# Side-chain swaps in a minibinder against a FAS1 domain-containing protein

The target was a FAS1 domain-containing protein from Candidatus Lokiarchaeota.

Target sequence: MDKIIEILKQDTNLYTFVQMLKLTGVFEELSGKGPITIFVPNNDAFGKIPSEKLTEIMGDTKFMRDVIHYHIVPGEHDSKILSLEKNLTTLLGPDLEIKSDEDLIINKAKVIIADIFTSNGIIHIIDRVIKPPEILAAT

Starting binder sequence: EEEEEESEEERERRRREVFKEGKEILKEIKRYLSSTDKRLRELVKELEEDLIEFYKTGESPDLLELMLIQLKVLLKKVKKADRERR

Computed backbone of the complex, before any changes:
């Protein structure tokens, strides 16, 4: 069974997120980490961000790392476990809020493909980039 | 969240326009590459190869536009590196 990074590289729908991982050095970090759960925005999710804003985000390596770490949670949280949880603490520190009604929602992002199992964790594909709290970004 | 439907002809026109602009930005980036570090040069090479491959294989204009944003970010970085070395 492949690692998270090997699975992510195989799907061109996840190209933009993989490029962010490479640009920030997190790509190499994920090879040794585990078990983790990672919420991965697809290319469409990035397309919802105005191009000027996305250019700003991608031009700021520290902020990009913060955004990526806000998408990562320690431990294996499959969709069944997620449906029983209200909050998850991220690698960035602040929690993600989970809503499980008709859809599984992480903050404002809908999980569109769940439970991609890997040798070092679980991937869930989401339809929006999860924005870190503004207070953290300001510090 | 709203999505507009786009004709096949409009999608292909967007693809050609984005690819053309991407190649132009790459040409500009290459004027500054000798002033940049190895990591940045490798990222530019990878992005160029992917742009060509994705265009040839019919990837959507939406992905190509995201790659164009990455190219614009890289252009700013290589120009900054060049100014700092002068």

Every structure and every effect on binding described here was computed, and none was measured.

## L66→E

In the starting binder, which served as the first working design, L66 on helix 3 packed against target N43 and F46. The L66→E variant was predicted to bind far less strongly and was dropped.

The glutamate formed hydrogen bonds to target T16 and the backbone of target G47, and binder Q70 gained one to target Q19. These apparently could not make up for the lost packing. Burying a charge is costly, because it must give up its surrounding water.

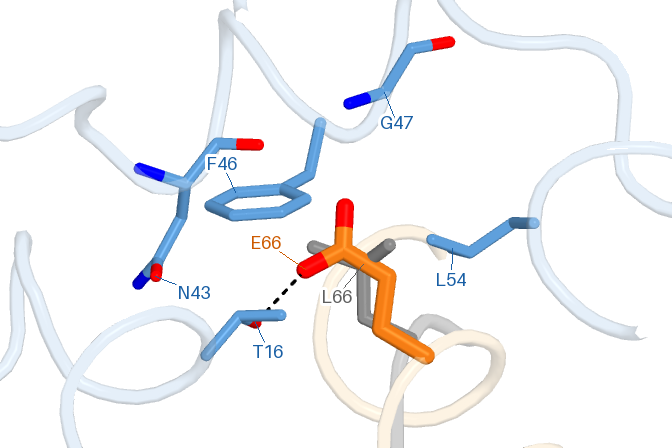
L66→E beside target T16, N43, F46 and G47, with the old side chain in gray, the new one in orange and target residues in blue. In every panel, a dashed line is a polar contact in that particular model; some don't hold up in repeat predictions, and the text doesn't count them.

## E46→D

Binder E46, on helix 2, formed a salt bridge with target K22. All told, the E46→D variant was expected to bind about as well as the working design, which stayed unchanged.

Aspartate is one carbon shorter but carries the same charge, and it kept the bridge, perhaps because the flexible lysine could adjust. Binder Q70 again picked up a hydrogen bond to target Q19.

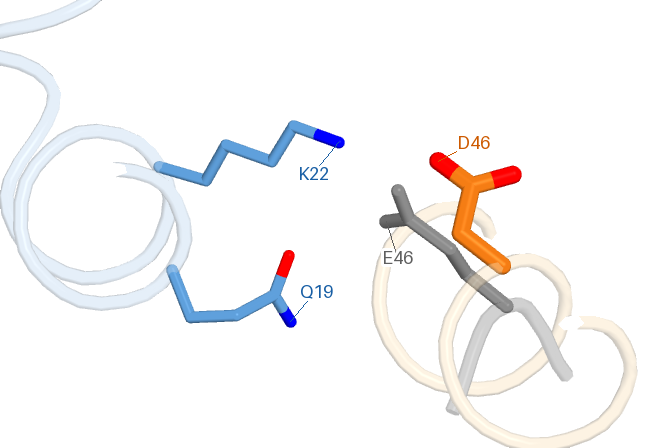
E46→D with target Q19 and K22.

## Q70→N

Binder Q70, on helix 3, lay against target Q19 and M58. With Q70→N in place, predicted binding stayed roughly level, and the swap was not kept.

The shorter amide still reached target Q19 but no longer M58, which suggested that glutamine's contact with that methionine had contributed little.

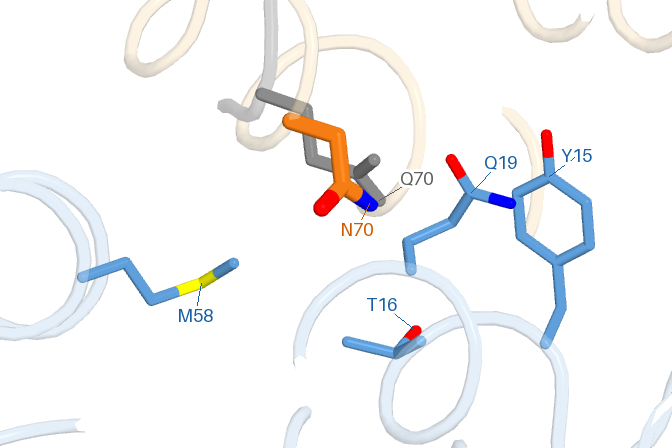
Q70→N with target Y15, T16, Q19 and M58.

## I69→P

Binder I69, also on helix 3, packed against target S51, L54 and T55. Judged against the working design, I69→P greatly diminished predicted binding and was discarded.

Proline held on to target T55 alone, and binder F54 lost contact with target T12. Proline has no backbone NH to donate within a helix, so the swap may have disturbed helix 3 as well as removing hydrophobic surface.

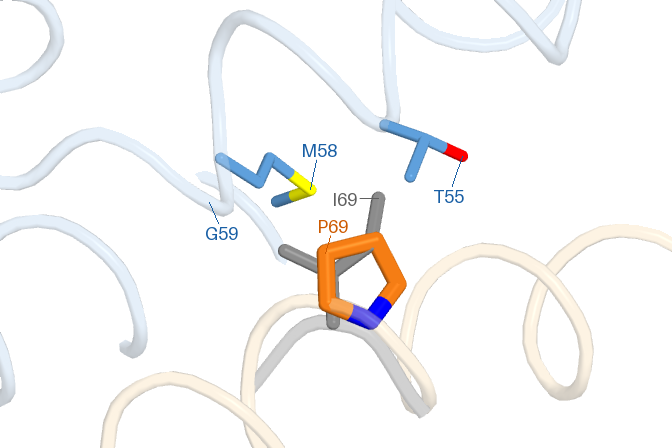
I69→P near target T55, M58 and G59, with the old binder laid onto the new pose.

## E59→L + K77→E

Binder E59, in a loop, only grazed target T12, while K77 on helix 3 brushed target M58, G59 and T61. The E59→L + K77→E variant was modelled as binding much less strongly, so neither swap was kept.

L59 made no lasting contact, and E77 formed a hydrogen bond to target T61. Elsewhere, binder L47, L66 and Q70 gained contacts with target Q19, L54 and the T16 backbone, respectively, while binder F54 lost target T12. The contacts did not explain so large a drop, and neither swap could be singled out.

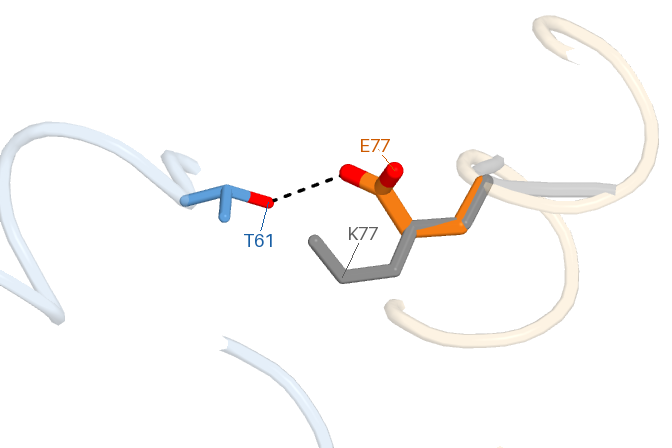
K77→E beside target T61, with the old binder laid onto the new pose.

## R39→Y + L47→A

On binder helix 2, R39 skimmed the target from K22 to G25, and L47 rested on target Y15. Overall, the R39→Y + L47→A variant was predicted to bind much like the working design and was not adopted.

Y39 formed a hydrogen bond to the backbone of target K22. A47 hardly reached target Y15, and binder Q70 lost target M58. Either both swaps mattered little, or a gain at one offset a loss at the other.

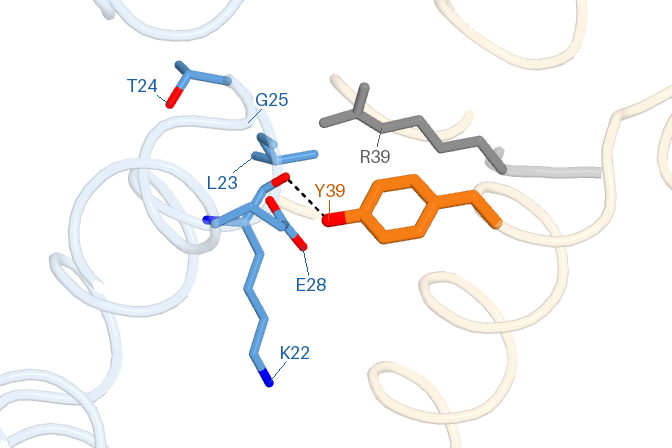
R39→Y with target K22, L23, T24, G25 and E28.

## Q70→I

This design returned to binder Q70, which packed against target Q19 and M58. When it became isoleucine, predicted binding went up, and the Q70→I variant became the working design.

I70 packed against target Y15 and Q19, and binder L47 now also met target Q19. Since a shorter amide had made little difference here, the likely benefit was a nonpolar side chain that could cover part of the tyrosine ring without burying a polar group.

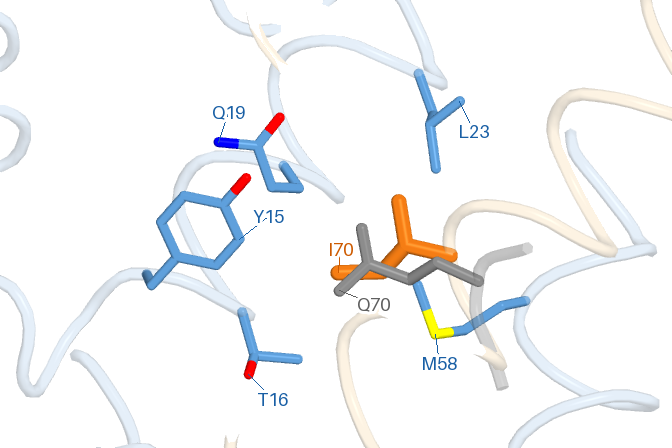
Q70→I with target Y15, T16, Q19, L23 and M58.

## E1→S + L74→A

Binder E1, at the N-terminus, had no stable contact with the target, and L74 on helix 3 touched target L23 only lightly. Compared with the working design, E1→S + L74→A improved predicted binding. Both swaps were carried forward alongside Q70→I.

S1 stayed clear of the target, and A74 remained at the fringe of target L23. However, binder I69 gained packing on target M58, and binder V73 on target L23. A smaller residue at 74 may have let helix 3 settle closer, although neither swap was tested alone.

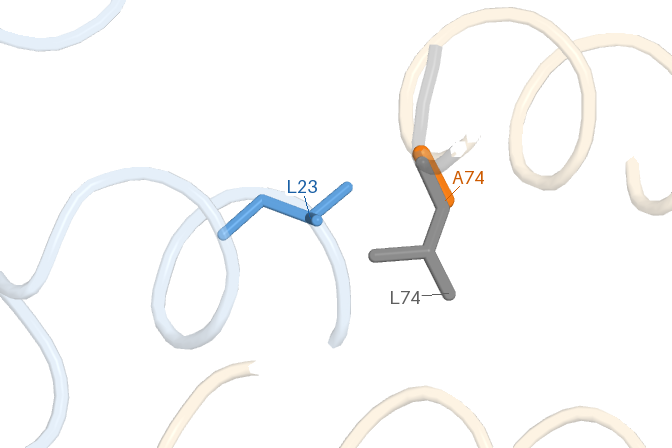
L74→A beside target L23.

## L47→I + F54→D

On binder helix 2, L47 now packed against target Q19, and F54 against target T12 and Y15. The L47→I + F54→D variant was expected to bind far less strongly and was set aside.

I47 only grazed target Y15 and Q19, and D54 had no persistent contact. On helix 3, I69 lost target M58 and I70 lost target T16. Replacing an aromatic ring with a small charged group was a plausible cause, but this design alone could not separate the swaps.

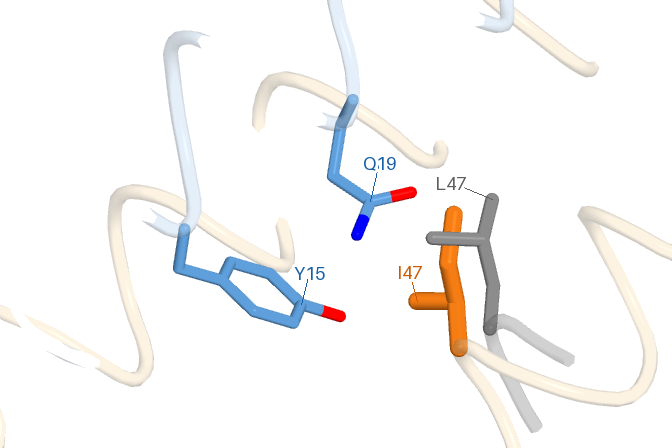
L47→I with target Y15 and Q19.

## I69→L

Binder I69 by now spanned target S51, L54, T55 and M58. On balance, the I69→L variant bound more weakly in the prediction, so isoleucine stayed.

Leucine packed only against target L54, and binder V73 lost target G59. The two side chains are isomers, but isoleucine branches nearer the backbone. Together with the proline result, this suggested that the site depended on shape as well as hydrophobicity.

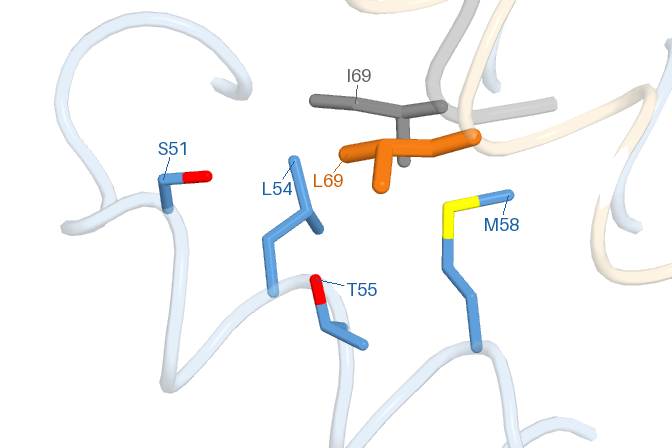
I69→L with target S51, L54, T55 and M58.

## E59→M

Binder E59 sat in its loop, just within reach of target T12. Making E59→M left computed binding about where it was, and the working design did not change.

Methionine found no stable partner, and binder I69 lost target M58 at no evident cost. Because a nonpolar residue was tolerated at 59, K77→E became the likelier culprit in the earlier E59→L + K77→E design, though leucine need not behave like methionine.

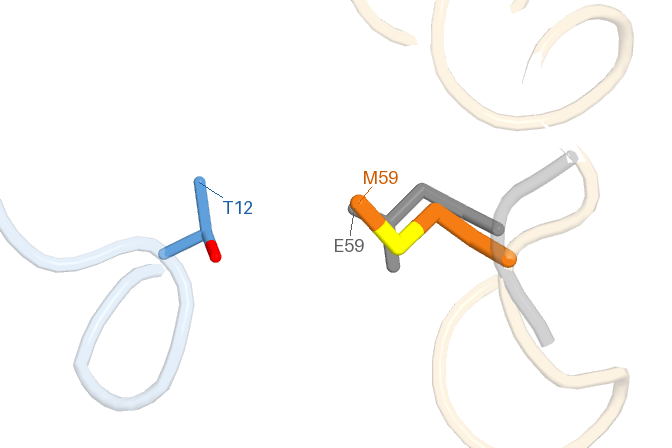
E59→M near target T12.

## L66→I

Binder L66 still lay against target N43 and F46. Relative to the working design, L66→I reduced predicted binding and was not retained.

Isoleucine packed against target T16 instead, while binder I70 lost T16 and binder V73 lost target G59. Like glutamate, it gave up leucine's packing on target N43 and F46, so being nonpolar was apparently not enough. Position 66 seemed to suit leucine's shape, just as 69 suited isoleucine's.

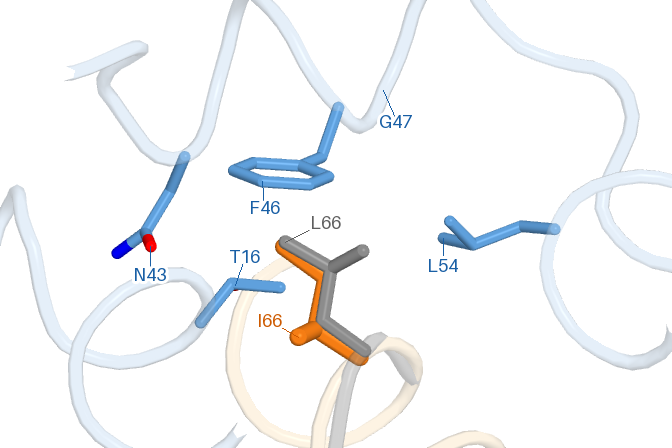
L66→I with target T16, N43, F46, G47 and L54.

## D50→F + I69→H

Binder D50, on helix 2, both packed against and formed a hydrogen bond with target Y15, while binder I69 covered target S51, L54, T55 and M58. The D50→F + I69→H variant was predicted to bind much less strongly and was dropped.

F50 kept the packing but could not make the hydrogen bond. H69 lost target S51, kept the other partners and added a hydrogen bond to T55. Binder L63 took over target N43 from L66, and binder V73 lost target G59. The lost bond to Y15 and the polar ring at 69 could each have contributed.

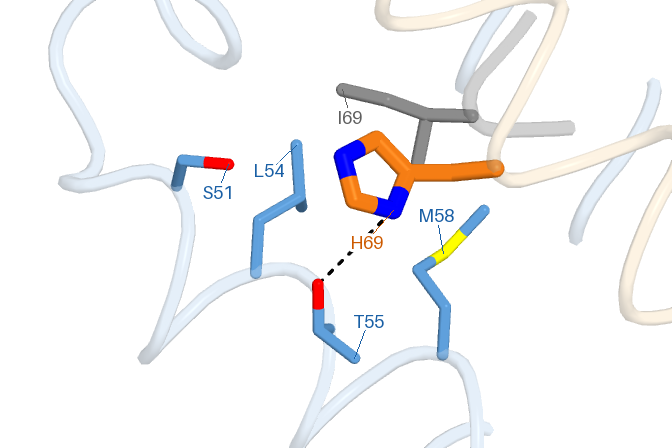
I69→H with target S51, L54, T55 and M58.

## E46→D + K76→R

Binder E46 held its salt bridge to target K22, and K76 on helix 3 made glancing contact with target G59. Taken together, E46→D + K76→R made no real difference to predicted binding, and neither was kept.

This time D46 scarcely reached target K22. R76 brushed target T55, E56 and G59, and binder I69 lost target M58. Unless arginine was compensating, a firm salt bridge at 46 seemed dispensable.

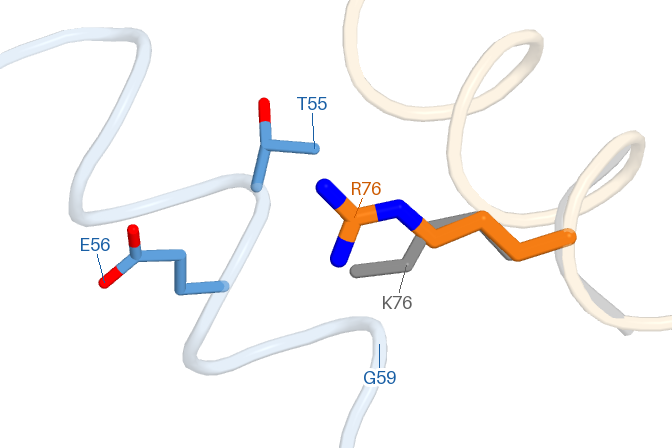
K76→R with target T55, E56 and G59.

## L47→I + K76→N

Binder L47 rested on target Q19, and binder K76 lay at the edge of target G59. With L47→I + K76→N, modelled binding held about steady, so the working design stood.

I47 only skimmed target Y15 and Q19, N76 made no lasting contact, and binder I69 again lost target M58. Since L47→I was tolerated here, F54→D was probably behind the large predicted loss when those two were paired.

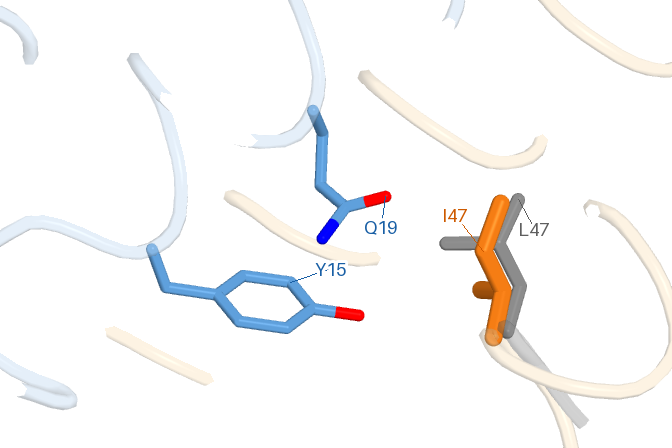
L47→I beside target Y15 and Q19.

## L47→F + L66→M

Binder L47 packed against target Q19, and binder L66 against target N43 and F46. Measured against the working design's prediction, L47→F + L66→M sharply diminished computed binding and was discarded.

F47 reached target Y15 and Q19, and M66 met target T16, F46 and L54. Yet binder I69, I70 and V73 lost target M58, T16 and L23, respectively. The bulky ring or the longer methionine may have shifted helix 3, so that new local contacts came at the neighbors' expense.

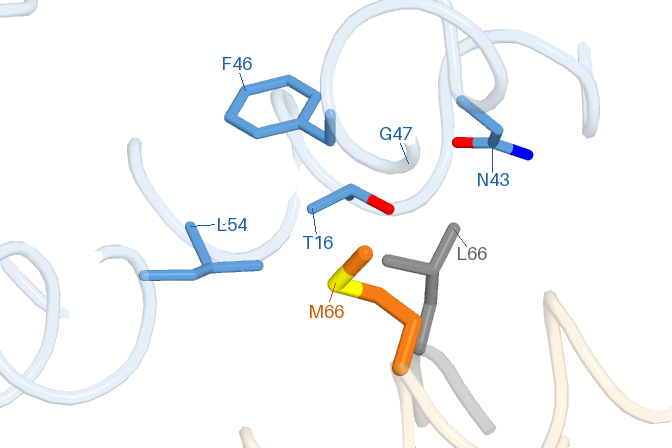
L66→M with target T16, N43, F46, G47 and L54.

## E46→R + L66→K

Binder E46 paired with target K22, and binder L66 sat on target N43 and F46. The E46→R + L66→K variant was expected to bind far less strongly and was not carried forward.

R46 had no stable contact, as might be expected of a positive charge near a lysine. K66 packed against target F46 and L54 but not N43, and binder I70 lost target T16. Either charge could have hurt, though the result matched the earlier replacements of L66.

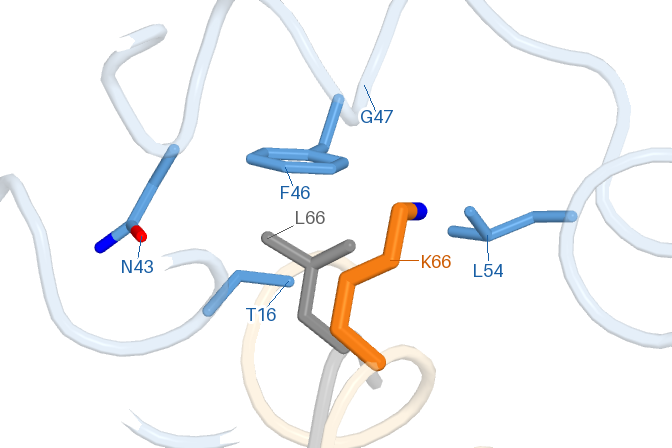
L66→K with target T16, N43, F46, G47 and L54.

## E46→V + E59→D

Binder E46 bridged to target K22, while binder E59 lightly touched target T12. All told, the E46→V + E59→D variant was predicted to bind more weakly, and it was left out.

Neither new residue kept a stable contact with the target. Losing the negative charge near target K22 may have mattered, since aspartate at 46 had been tolerated even without a firm bridge. Valine is also a poorer helix former than glutamate, and an effect of E59→D could not be excluded.

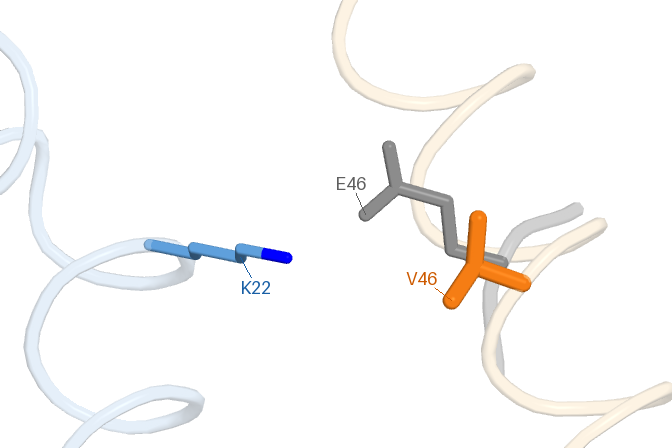
E46→V near target K22.

## The best design and what this target wants

The best design carried E1→S + Q70→I + L74→A. It was predicted to bind far better than the starting binder, with a confidently modelled interface.

Final binder sequence: SEEEEESEEERERRRREVFKEGKEILKEIKRYLSSTDKRLRELVKELEEDLIEFYKTGESPDLLELMLIILKVALKKVKKADRERR

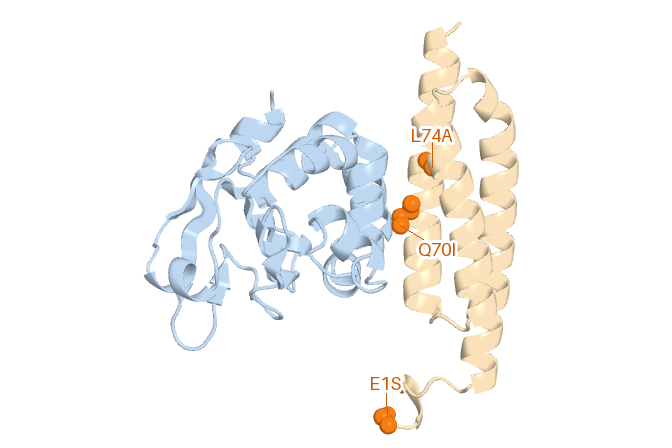
The whole final complex, with the target in pale blue, the binder in pale orange and the side chains that differ from the start as orange spheres.

The predictions favored a closely fitted nonpolar face on binder helix 3: leucine at 66 against target N43 and F46, isoleucine at 69 across target S51, L54, T55 and M58, and isoleucine at 70 on target Y15, T16 and Q19. Alanine at 74 was favored together with serine at 1. Binder M67 on target Y15 and V73 on target L23, M58 and G59 completed this face, but were never varied. At its end, binder K77 formed hydrogen bonds to target T61 and the L23 backbone.

On helix 2, the predictions supported keeping aromatic F54 against target T12 and Y15, D50 as a hydrogen-bond partner for target Y15, and an acidic residue at 46 near target K22, although each was inferred from paired swaps. Binder L43, also never varied, packed against target K22 and L23. Positions 39, 47, 59 and 76 tolerated at least some changes.

The predictions argued against charge at 66, proline at 69, and even an exchange of leucine and isoleucine at either site. Less certainly, they disfavored acidic residues at 54 and 77. Throughout, new hydrogen bonds did not rescue designs that gave up well-fitted packing.